Researcher: The target is a probable 2-phosphosulfolactate phosphatase from the Patescibacteria group: MKFIITNDQNLKKAQEELVIVIDVLRAFTTACYAMNNNPKDYIVVGDLNLAYKLKDENPDYILIGERKGLKLSGFDYGNSPTEIKDLDFSNKTIIHTTTLGTRGVTNALRHTKEVITGSFVNAKAIINYIKKENPNYVHLFCTSGTSDDNEDLMFAKYIKGYFENKPLDIDIIRKKLAEHESGIRYLVNPRTKYSKNDFFLALTLDKFNFVLKAYPAKDKLIHLKRIDL

The starting binder is a nanobody: QVQLQESGGGLVQAGGSLRLSCAASGTGFVIIVTGWYRQAPGKERELVASIHRVGWTSYADSVKGRFTISRDNAKNTVYLQMNSLKPEDTAVYYCAVKAYRLGGPLKLYTYWGQGTQVTVSS

Backbone model:
Amino acid sequence: MKFIITNDQNLKKAQEELVIVIDVLRAFTTACYAMNNNPKDYIVVGDLNLAYKLKDENPDYILIGERKGLKLSGFDYGNSPTEIKDLDFSNKTIIHTTTLGTRGVTNALRHTKEVITGSFVNAKAIINYIKKENPNYVHLFCTSGTSDDNEDLMFAKYIKGYFENKPLDIDIIRKKLAEHESGIRYLVNPRTKYSKNDFFLALTLDKFNFVLKAYPAKDKLIHLKRIDL
Amino acid sequence: QVQLQESGGGLVQAGGSLRLSCAASGTGFVIIVTGWYRQAPGKERELVASIHRVGWTSYADSVKGRFTISRDNAKNTVYLQMNSLKPEDTAVYYCAVKAYRLGGPLKLYTYWGQGTQVTVSS
Repeated sequence: MKFIITNDQNLKKAQEELVIVIDVLRAFTTACYAMNNNPKDYIVVGDLNLAYKLKDENPDYILIGERKGLKLSGFDYGNSPTEIKDLDFSNKTIIHTTTLGTRGVTNALRHTKEVITGSFVNAKAIINYIKKENPNYVHLFCTSGTSDDNEDLMFAKYIKGYFENKPLDIDIIRKKLAEHESGIRYLVNPRTKYSKNDFFLALTLDKFNFVLKAYPAKDKLIHLKRIDL
Repeated sequence: QVQLQESGGGLVQAGGSLRLSCAASGTGFVIIVTGWYRQAPGKERELVASIHRVGWTSYADSVKGRFTISRDNAKNTVYLQMNSLKPEDTAVYYCAVKAYRLGGPLKLYTYWGQGTQVTVSS
């Protein structure tokens, strides 16, 4: 089993292979918390105009997301596990749209049907899913890029290290990220509306025992489904 | 811009205790991490203990269980309580901070104190 850390430019190399679309802060952490709250259906949308159109046509759908870190007008909730973790989504359909994460899923599905999301909150479930599927190749798609030790690259290294018998300590990862630009903006940057608690929730290891698999559904939209492990 | 005032060093017998203080002053910064480093003669500088603004602490293996780092937010001061001191703890101890500059890029800048001597006699 070979692990390939990749970005959007190299995604074409993942033809018919497993892709893990990683977005730790915050898209796929948020998706795990939202999915734990029992939605009827979960739609991911890369295009902002399509997200608004779906909300206009379906006012009872719950529109969650962000652009450039900010909740936009007409969104029900921001891209924030803090905002959504205590909500009940029973019988609700979620529309989720973000700058990088949901577009990453859309782009990955152009090359393979085997697409799951990646985050620390379900890391053991992702590991167990990889073991069960036993693929020849696993593409660890860092939506925040691979040029520095950002949160997505740290997650990719955490998964790869597990299978290579070079385990990384989550406490070391937390401390590194708390000094990295991506963590600082949540913890101390007064210029952003980022919740500090979103950082802590995103770095909670192994909270959920499921993976989120992306698929094109009959409505020609991309959905996430929960797979319990 | 960030000014660090270290205090509390000195001479102490083995088994004794000292408390180092690092008082930070200045404007336009948010201190994210404060660390105590030490450098013995002929050795490289090593991290002894650190405390993050959110309360997370870290310790070198050689000092775990003997040293405690703490912060008084009201005084903007970080302490290193050093108990059960050994001759091998003899070094110059440096306070360092990693700080975010208000209004600037999301980067941390490191600022060093001048150091304080700790000497542990046998």

How does it sit?

Modeller: Every structure and outcome here is a computed prediction, not a laboratory measurement. Numbering is sequential along each chain, and all residues mentioned above 170 are the target's.

The nanobody covers a mostly helical patch. In CDR2, Trp56 lies against Arg174, Lys175, Ala178, Phe199 and Phe200, Val54 meets Leu187 and Phe200, and His52 hydrogen-bonds to the Ala178 backbone. In CDR3, Lys98 forms a salt bridge with Glu179, while Leu106 and Leu108 add packing. CDR1 rests on Glu179 and Val188. This design is our template until a mutant improves on it.

Researcher: What would you anticipate from Trp56 to Lys, Tyr100 to Thr and Gly104 to Asp?

Modeller: A steep decline in predicted binding, with no reliable pose. Lysine probably cannot replace tryptophan's broad packing face. However, CDR3 changes too, where Tyr100 grazed the target's loop around Pro190 and the Gly104 backbone bonded to Arg191.

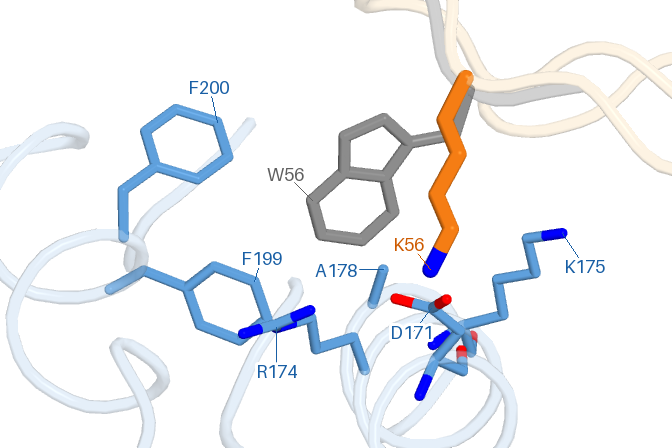
Trp56 to Lys laid onto the template's pose, with the old side chain gray, the new one orange, and target residues including Lys175, Phe199 and Phe200 blue. Here and below, any dashes link polar atoms that lie close in one sampled model; the text follows the consensus of the predictions, so the two can differ.

Researcher: Briefly, what's the effect of Val30 to Ser, Trp56 to Phe and Leu108 to Lys?

Modeller: Strongly negative, and the prediction finds no settled placement. Val30 in CDR1 only brushed Val188. Likelier causes are the smaller ring at 56 and the charge introduced where Leu108 lay against Glu179 and Ile184.

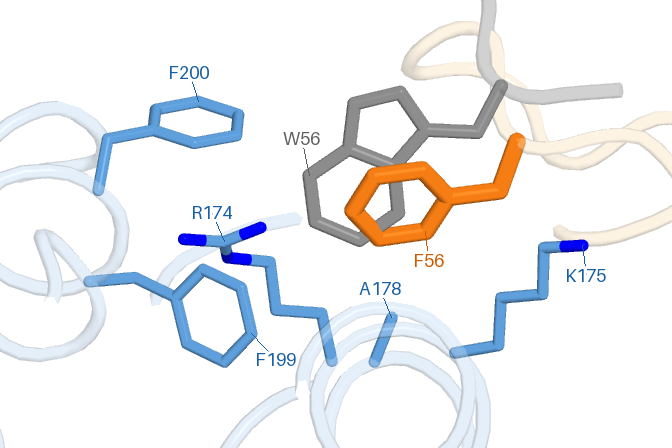
Trp56 to Phe beside target Arg174, Lys175, Ala178, Phe199 and Phe200.

Researcher: Gly104 to Asn, Leu106 to Ala and Leu108 to Ile: good idea or bad?

Modeller: Bad; predicted binding drops sharply and the pose becomes uncertain. Alanine may be too short to reach Glu181 and Arg185 as Leu106 did, and the other mutations could reshape CDR3.

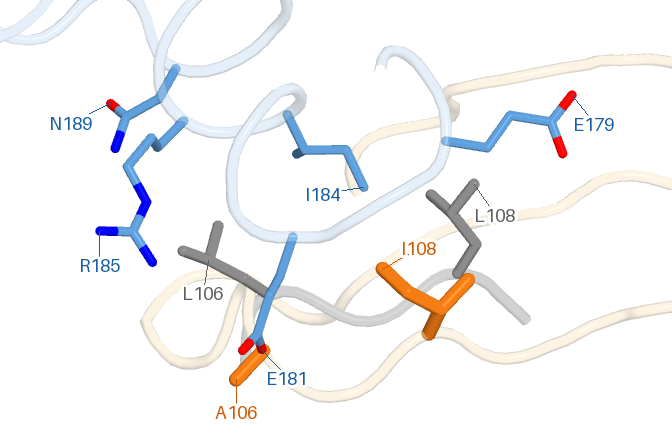
Leu106 to Ala and Leu108 to Ile near target Glu179, Glu181, Ile184 and Arg185.

Researcher: Should I expect Ser58 to Phe, Gly104 to Tyr and Leu108 to Phe to boost binding?

Modeller: No, expect a decline. Ser58 in CDR2 only skimmed Lys175, Gly104 bonded to Arg191, and Leu108 met Glu179 and Ile184. Aromatic replacements may crowd the interface, though there is no dependable pose to confirm it.

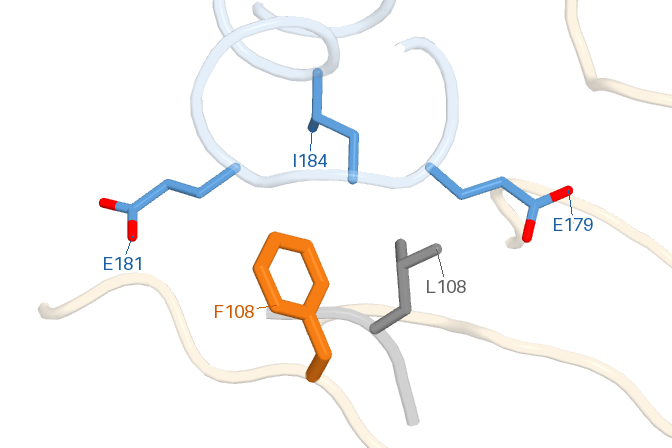
Leu108 to Phe with target Glu179, Glu181 and Ile184.

Researcher: What would you anticipate from His52 to Ala, Trp56 to Phe and Leu108 to Lys?

Modeller: A large predicted decline, without a clear docking position. Alanine cannot make histidine's hydrogen bond to Ala178. The other mutations also appeared together in an earlier poor mutant, so that bond need not be the cause.

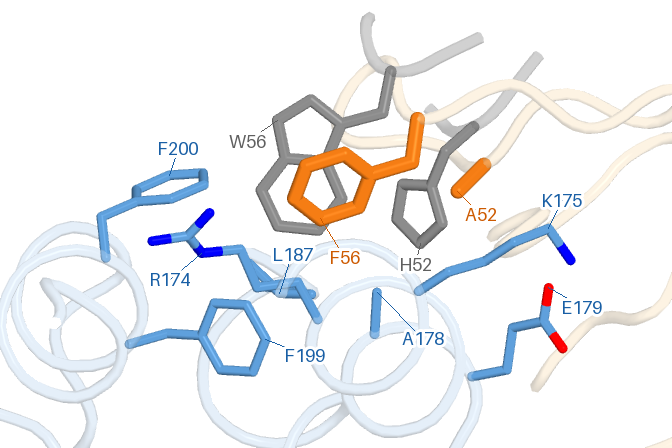
His52 to Ala and Trp56 to Phe facing target Lys175, Ala178, Glu179 and Phe200.

Researcher: What's the effect of Val33 to Pro, Ser58 to Lys and Gly103 to Tyr?

Modeller: Very negative in the prediction, with no trustworthy pose. Proline may distort CDR1 where Val33 touched Glu179, and lysine may repel Lys175. Tyrosine adds bulk where Gly103 in CDR3 hardly reached Arg191.

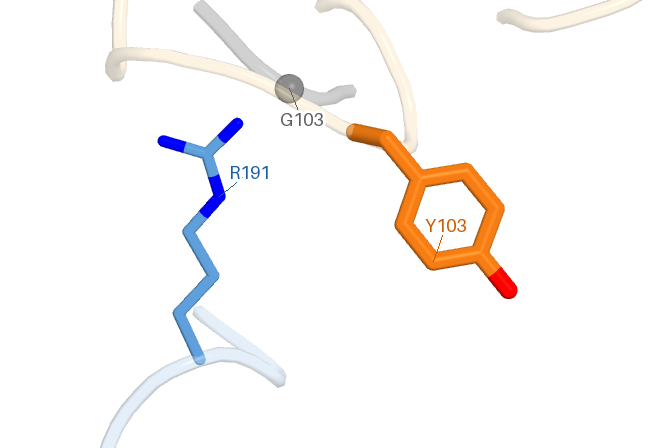
Gly103 to Tyr laid onto the template's pose near target Arg191.

Researcher: His52 to Tyr with Leu108 to Pro: good idea or bad?

Modeller: Good; predicted affinity rises, and this becomes the template. Tyr52 trades the Ala178 backbone bond for a hydrogen bond to Glu179 and lies against Lys175 and Ala178. Pro108 keeps leucine's contacts with Glu179 and Ile184.

Elsewhere, Ile32 and Arg53 gain contact with Leu187, while Val33 and Val54 lose their packing. A hydroxyl suits a carboxylate partner, and proline may stiffen CDR3, but neither mutation is tested alone.

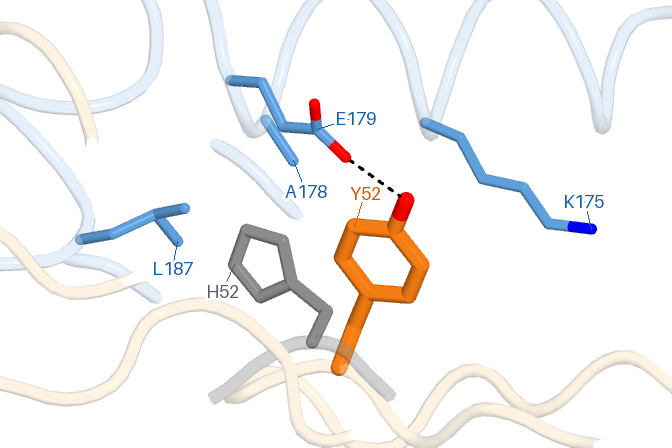
His52 to Tyr among target Lys175, Ala178, Glu179 and Leu187.

Researcher: Should I expect a boost from Ser58 to Arg and Lys98 to Thr?

Modeller: No, expect a severe decline and an unresolved pose. Threonine cannot form Lys98's salt bridge with Glu179. Ser58 hydrogen-bonds to Lys175 in this template, so arginine there would bring like charges together. Either could be responsible.

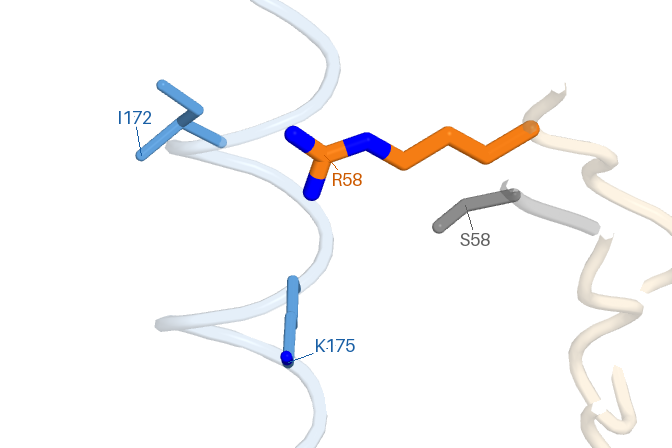
Ser58 to Arg near target Ile172 and Lys175.

Researcher: What would you anticipate from Tyr52 to Trp and Leu106 to Thr?

Modeller: A major decline in modelled binding, with no convincing placement. Tryptophan is bulkier and lacks the hydroxyl that bonded to Glu179. Threonine, short and polar, probably covers Glu181, Ile184 and Arg185 less well than leucine.

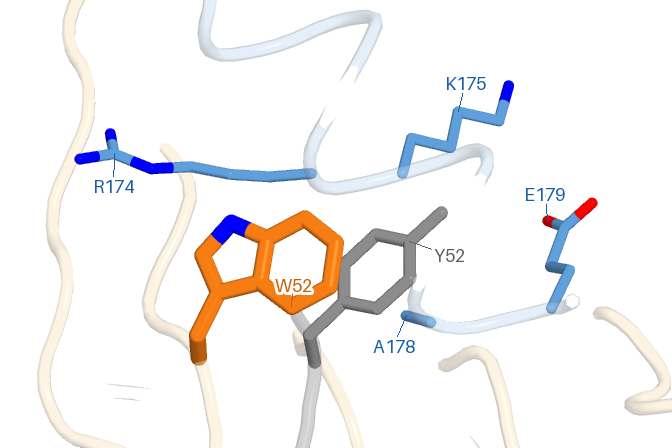
Tyr52 to Trp beside target Arg174, Lys175, Ala178 and Glu179.

Researcher: What's the effect of Tyr52 to Gln, Ser58 to Phe and Tyr100 to Ile?

Modeller: Neutral, as modelled, so the template stays. Gln52 keeps a hydrogen bond to Glu179 and adds one to the Lys175 backbone. Phe58 leans on Lys175 instead of bonding to it, and Ile100 covers Ile184 and Val188 as Tyr100 does in the template. Ile32 and Arg53 leave Leu187, while CDR1 gains contact with Glu179 and Ile184. These exchanges seem to balance.

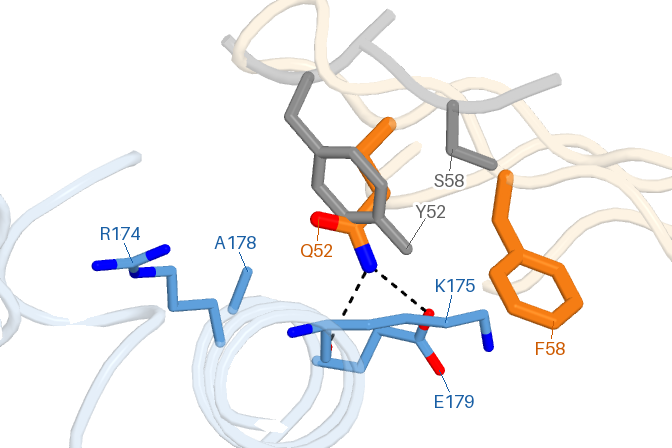
Tyr52 to Gln and Ser58 to Phe with target Lys175, Ala178 and Glu179.

Researcher: Ser58 to Asp, Tyr100 to Trp and Thr110 to Glu: good idea or bad?

Modeller: Good; computed binding improves, and all three enter the template. Asp58 turns the hydrogen bond with Lys175 into a salt bridge. Trp100 still covers Ile184 and Val188, and its larger ring reaches Asn189. Ile32 shifts onto Glu179, Ile184 and Val188 as it and Arg53 leave Leu187.

Charge pairing and broader packing plausibly both help. Position 110 in CDR3 makes no lasting contact before or after, so its contribution is unclear.

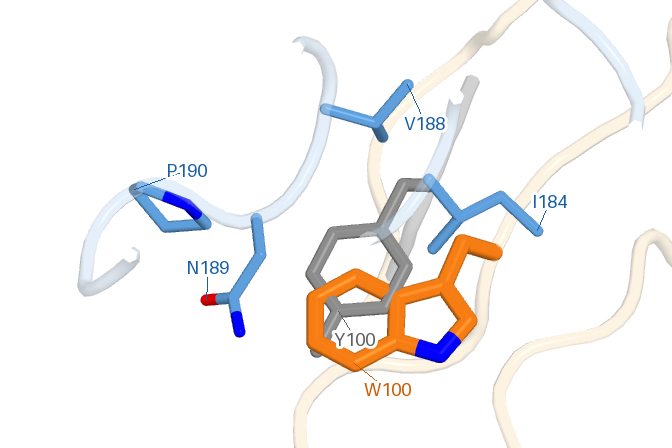
Tyr100 to Trp beside target Ile184, Val188, Asn189 and Pro190.

Researcher: Should I expect Asp58 to Gly and Leu106 to Met to strengthen binding?

Modeller: No, expect a large decline. Gly58 loses the salt bridge and scarcely meets Lys175. Met106 keeps Glu181 but loses Ile184 and Arg185, suggesting that leucine's shape matters as well as its hydrophobicity. Pro108 picks up Ile184, but Ile32 leaves Glu179, Arg53 leaves Val188, and Leu102 leaves Pro190.

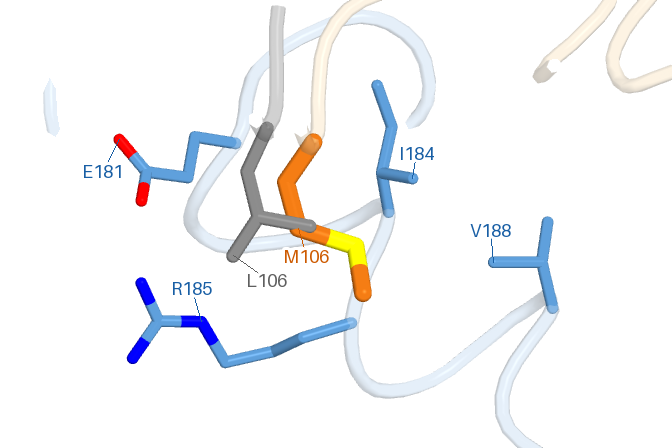
Leu106 to Met with target Glu181, Ile184, Arg185 and Val188.

Researcher: What's the effect of Val54 to Leu and Leu102 to Pro?

Modeller: Strongly negative for predicted binding. Val54 touches Leu187 and Phe200 in the current template, and leucine does likewise. In CDR3, Pro102 loses leucine's contact with Pro190, and Arg53 in CDR2 also comes off Val188. That points toward the proline without clearing Leu54.

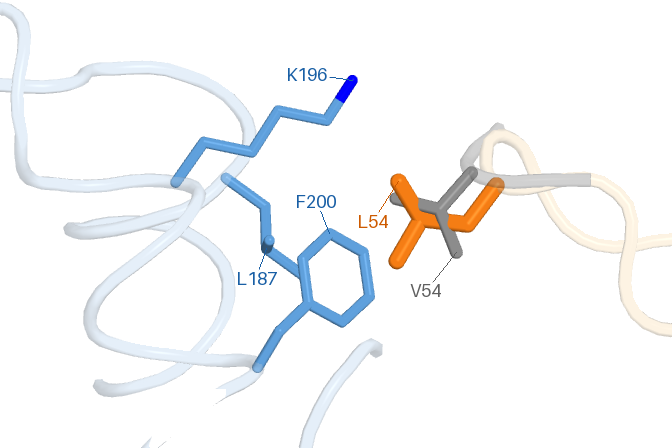
Val54 to Leu near target Leu187, Lys196 and Phe200.

Researcher: Lys98 to Leu with Leu106 to Tyr: good idea or bad?

Modeller: Bad; modelled binding falls steeply, and no firm pose emerges. Leucine offers Glu179 no opposite charge, while tyrosine may be too large for Leu106's place against Glu181, Ile184 and Arg185.

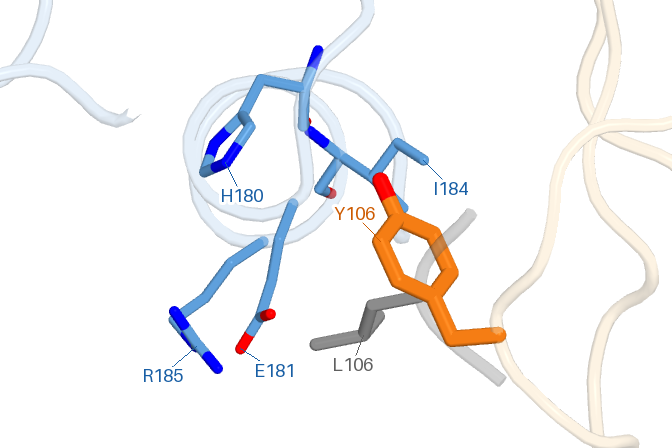
Leu106 to Tyr laid onto the template's pose by target Glu181, Ile184 and Arg185.

Researcher: Should I expect a boost from Val30 to Asn, Tyr52 to Phe and Trp56 to Phe?

Modeller: No, expect much weaker binding and an uncertain placement. Phe52 lacks the hydroxyl for Glu179, Phe56 offers less surface to Arg174, Lys175 and Phe200, and Asn30 puts a polar group where valine now rests on Val188. Any of these could contribute.

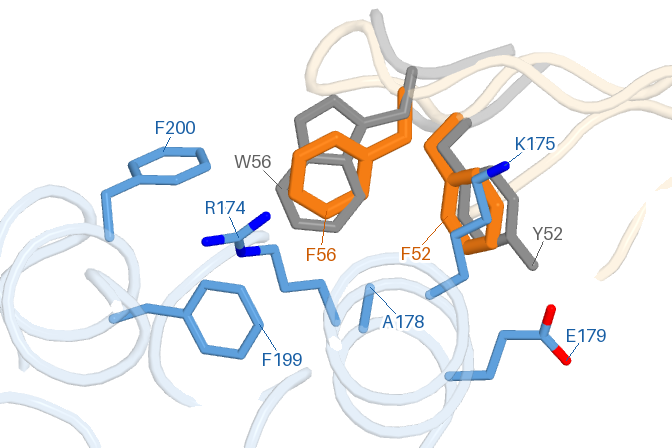
Tyr52 to Phe and Trp56 to Phe facing target Arg174, Lys175, Glu179 and Phe200.

Researcher: What would you anticipate from Tyr52 to Trp, Val54 to Trp and Lys98 to His?

Modeller: A sharp predicted decline, with no credible pose. The tryptophans may overfill the space between CDR2 and Ala178, Leu187 and Phe200. Histidine, shorter than lysine and mostly neutral, is unlikely to preserve the Glu179 salt bridge.

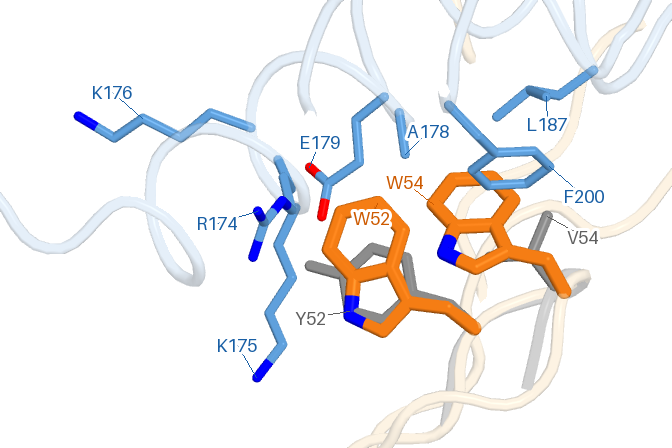
Tyr52 to Trp and Val54 to Trp laid onto the template's pose near target Ala178, Glu179, Leu187 and Phe200.

Researcher: What's the effect of Val54 to Ser and Leu102 to Pro?

Modeller: Very negative as computed, leaving the pose undetermined. Serine is a poor chemical match for valine's hydrophobic partners, Leu187 and Phe200. But Pro102 lost contact with Pro190 in an earlier mutant, so serine's share is unknown.

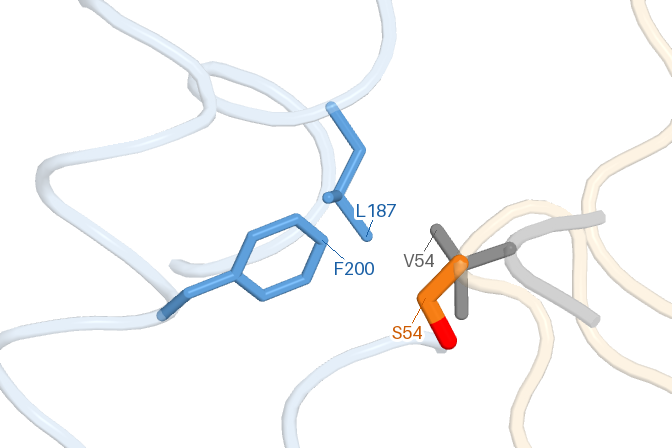
Val54 to Ser beside target Leu187 and Phe200.

Researcher: Which design comes out best overall?

Modeller: The one carrying His52 to Tyr, Ser58 to Asp, Tyr100 to Trp, Leu108 to Pro and Thr110 to Glu. It is predicted to bind far better than the starting design, with a confidently modelled interface. Its sequence is: QVQLQESGGGLVQAGGSLRLSCAASGTGFVIIVTGWYRQAPGKERELVASIYRVGWTDYADSVKGRFTISRDNAKNTVYLQMNSLKPEDTAVYYCAVKAWRLGGPLKPYEYWGQGTQVTVSS

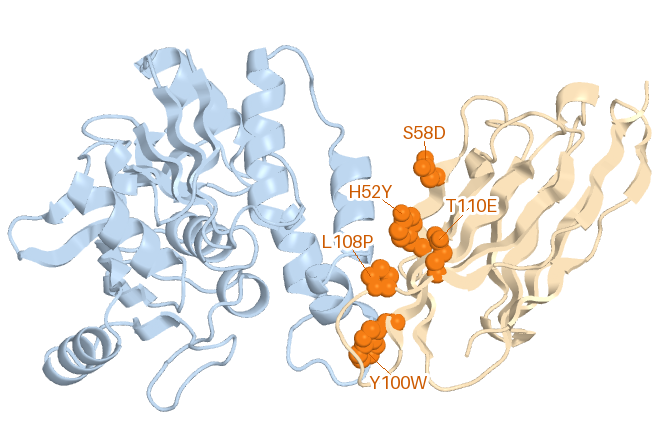
The whole final complex, with the target pale blue, the binder pale orange, and side chains that differ from the start as orange spheres.

Researcher: So what does this target want from a binder?

Modeller: The predictions favor matched charges beside closely fitted hydrophobic packing, though mutations always came in groups, so individual roles are inferred. The target's Lys175 suits an acidic residue at binder position 58. Its Glu179 suits lysine at 98 and a hydrogen-bond donor at 52, where tyrosine serves and glutamine appears tolerated.

For packing, they favor tryptophan at 56 against Arg174, Lys175 and Phe200, compact valine at 54 against Leu187 and Phe200, and a sizeable hydrophobic residue such as tryptophan at 100, joining Ile32 over Ile184 and Val188. Leucine fits at 106, along Glu181, Ile184 and Arg185, and at 102, against Pro190.

The mutations to avoid, seen only in much poorer mutants, include replacing Trp56, Lys98, Leu106 or Val54, and placing a positive charge at 58 or 108, tryptophan at 52, or proline at 102.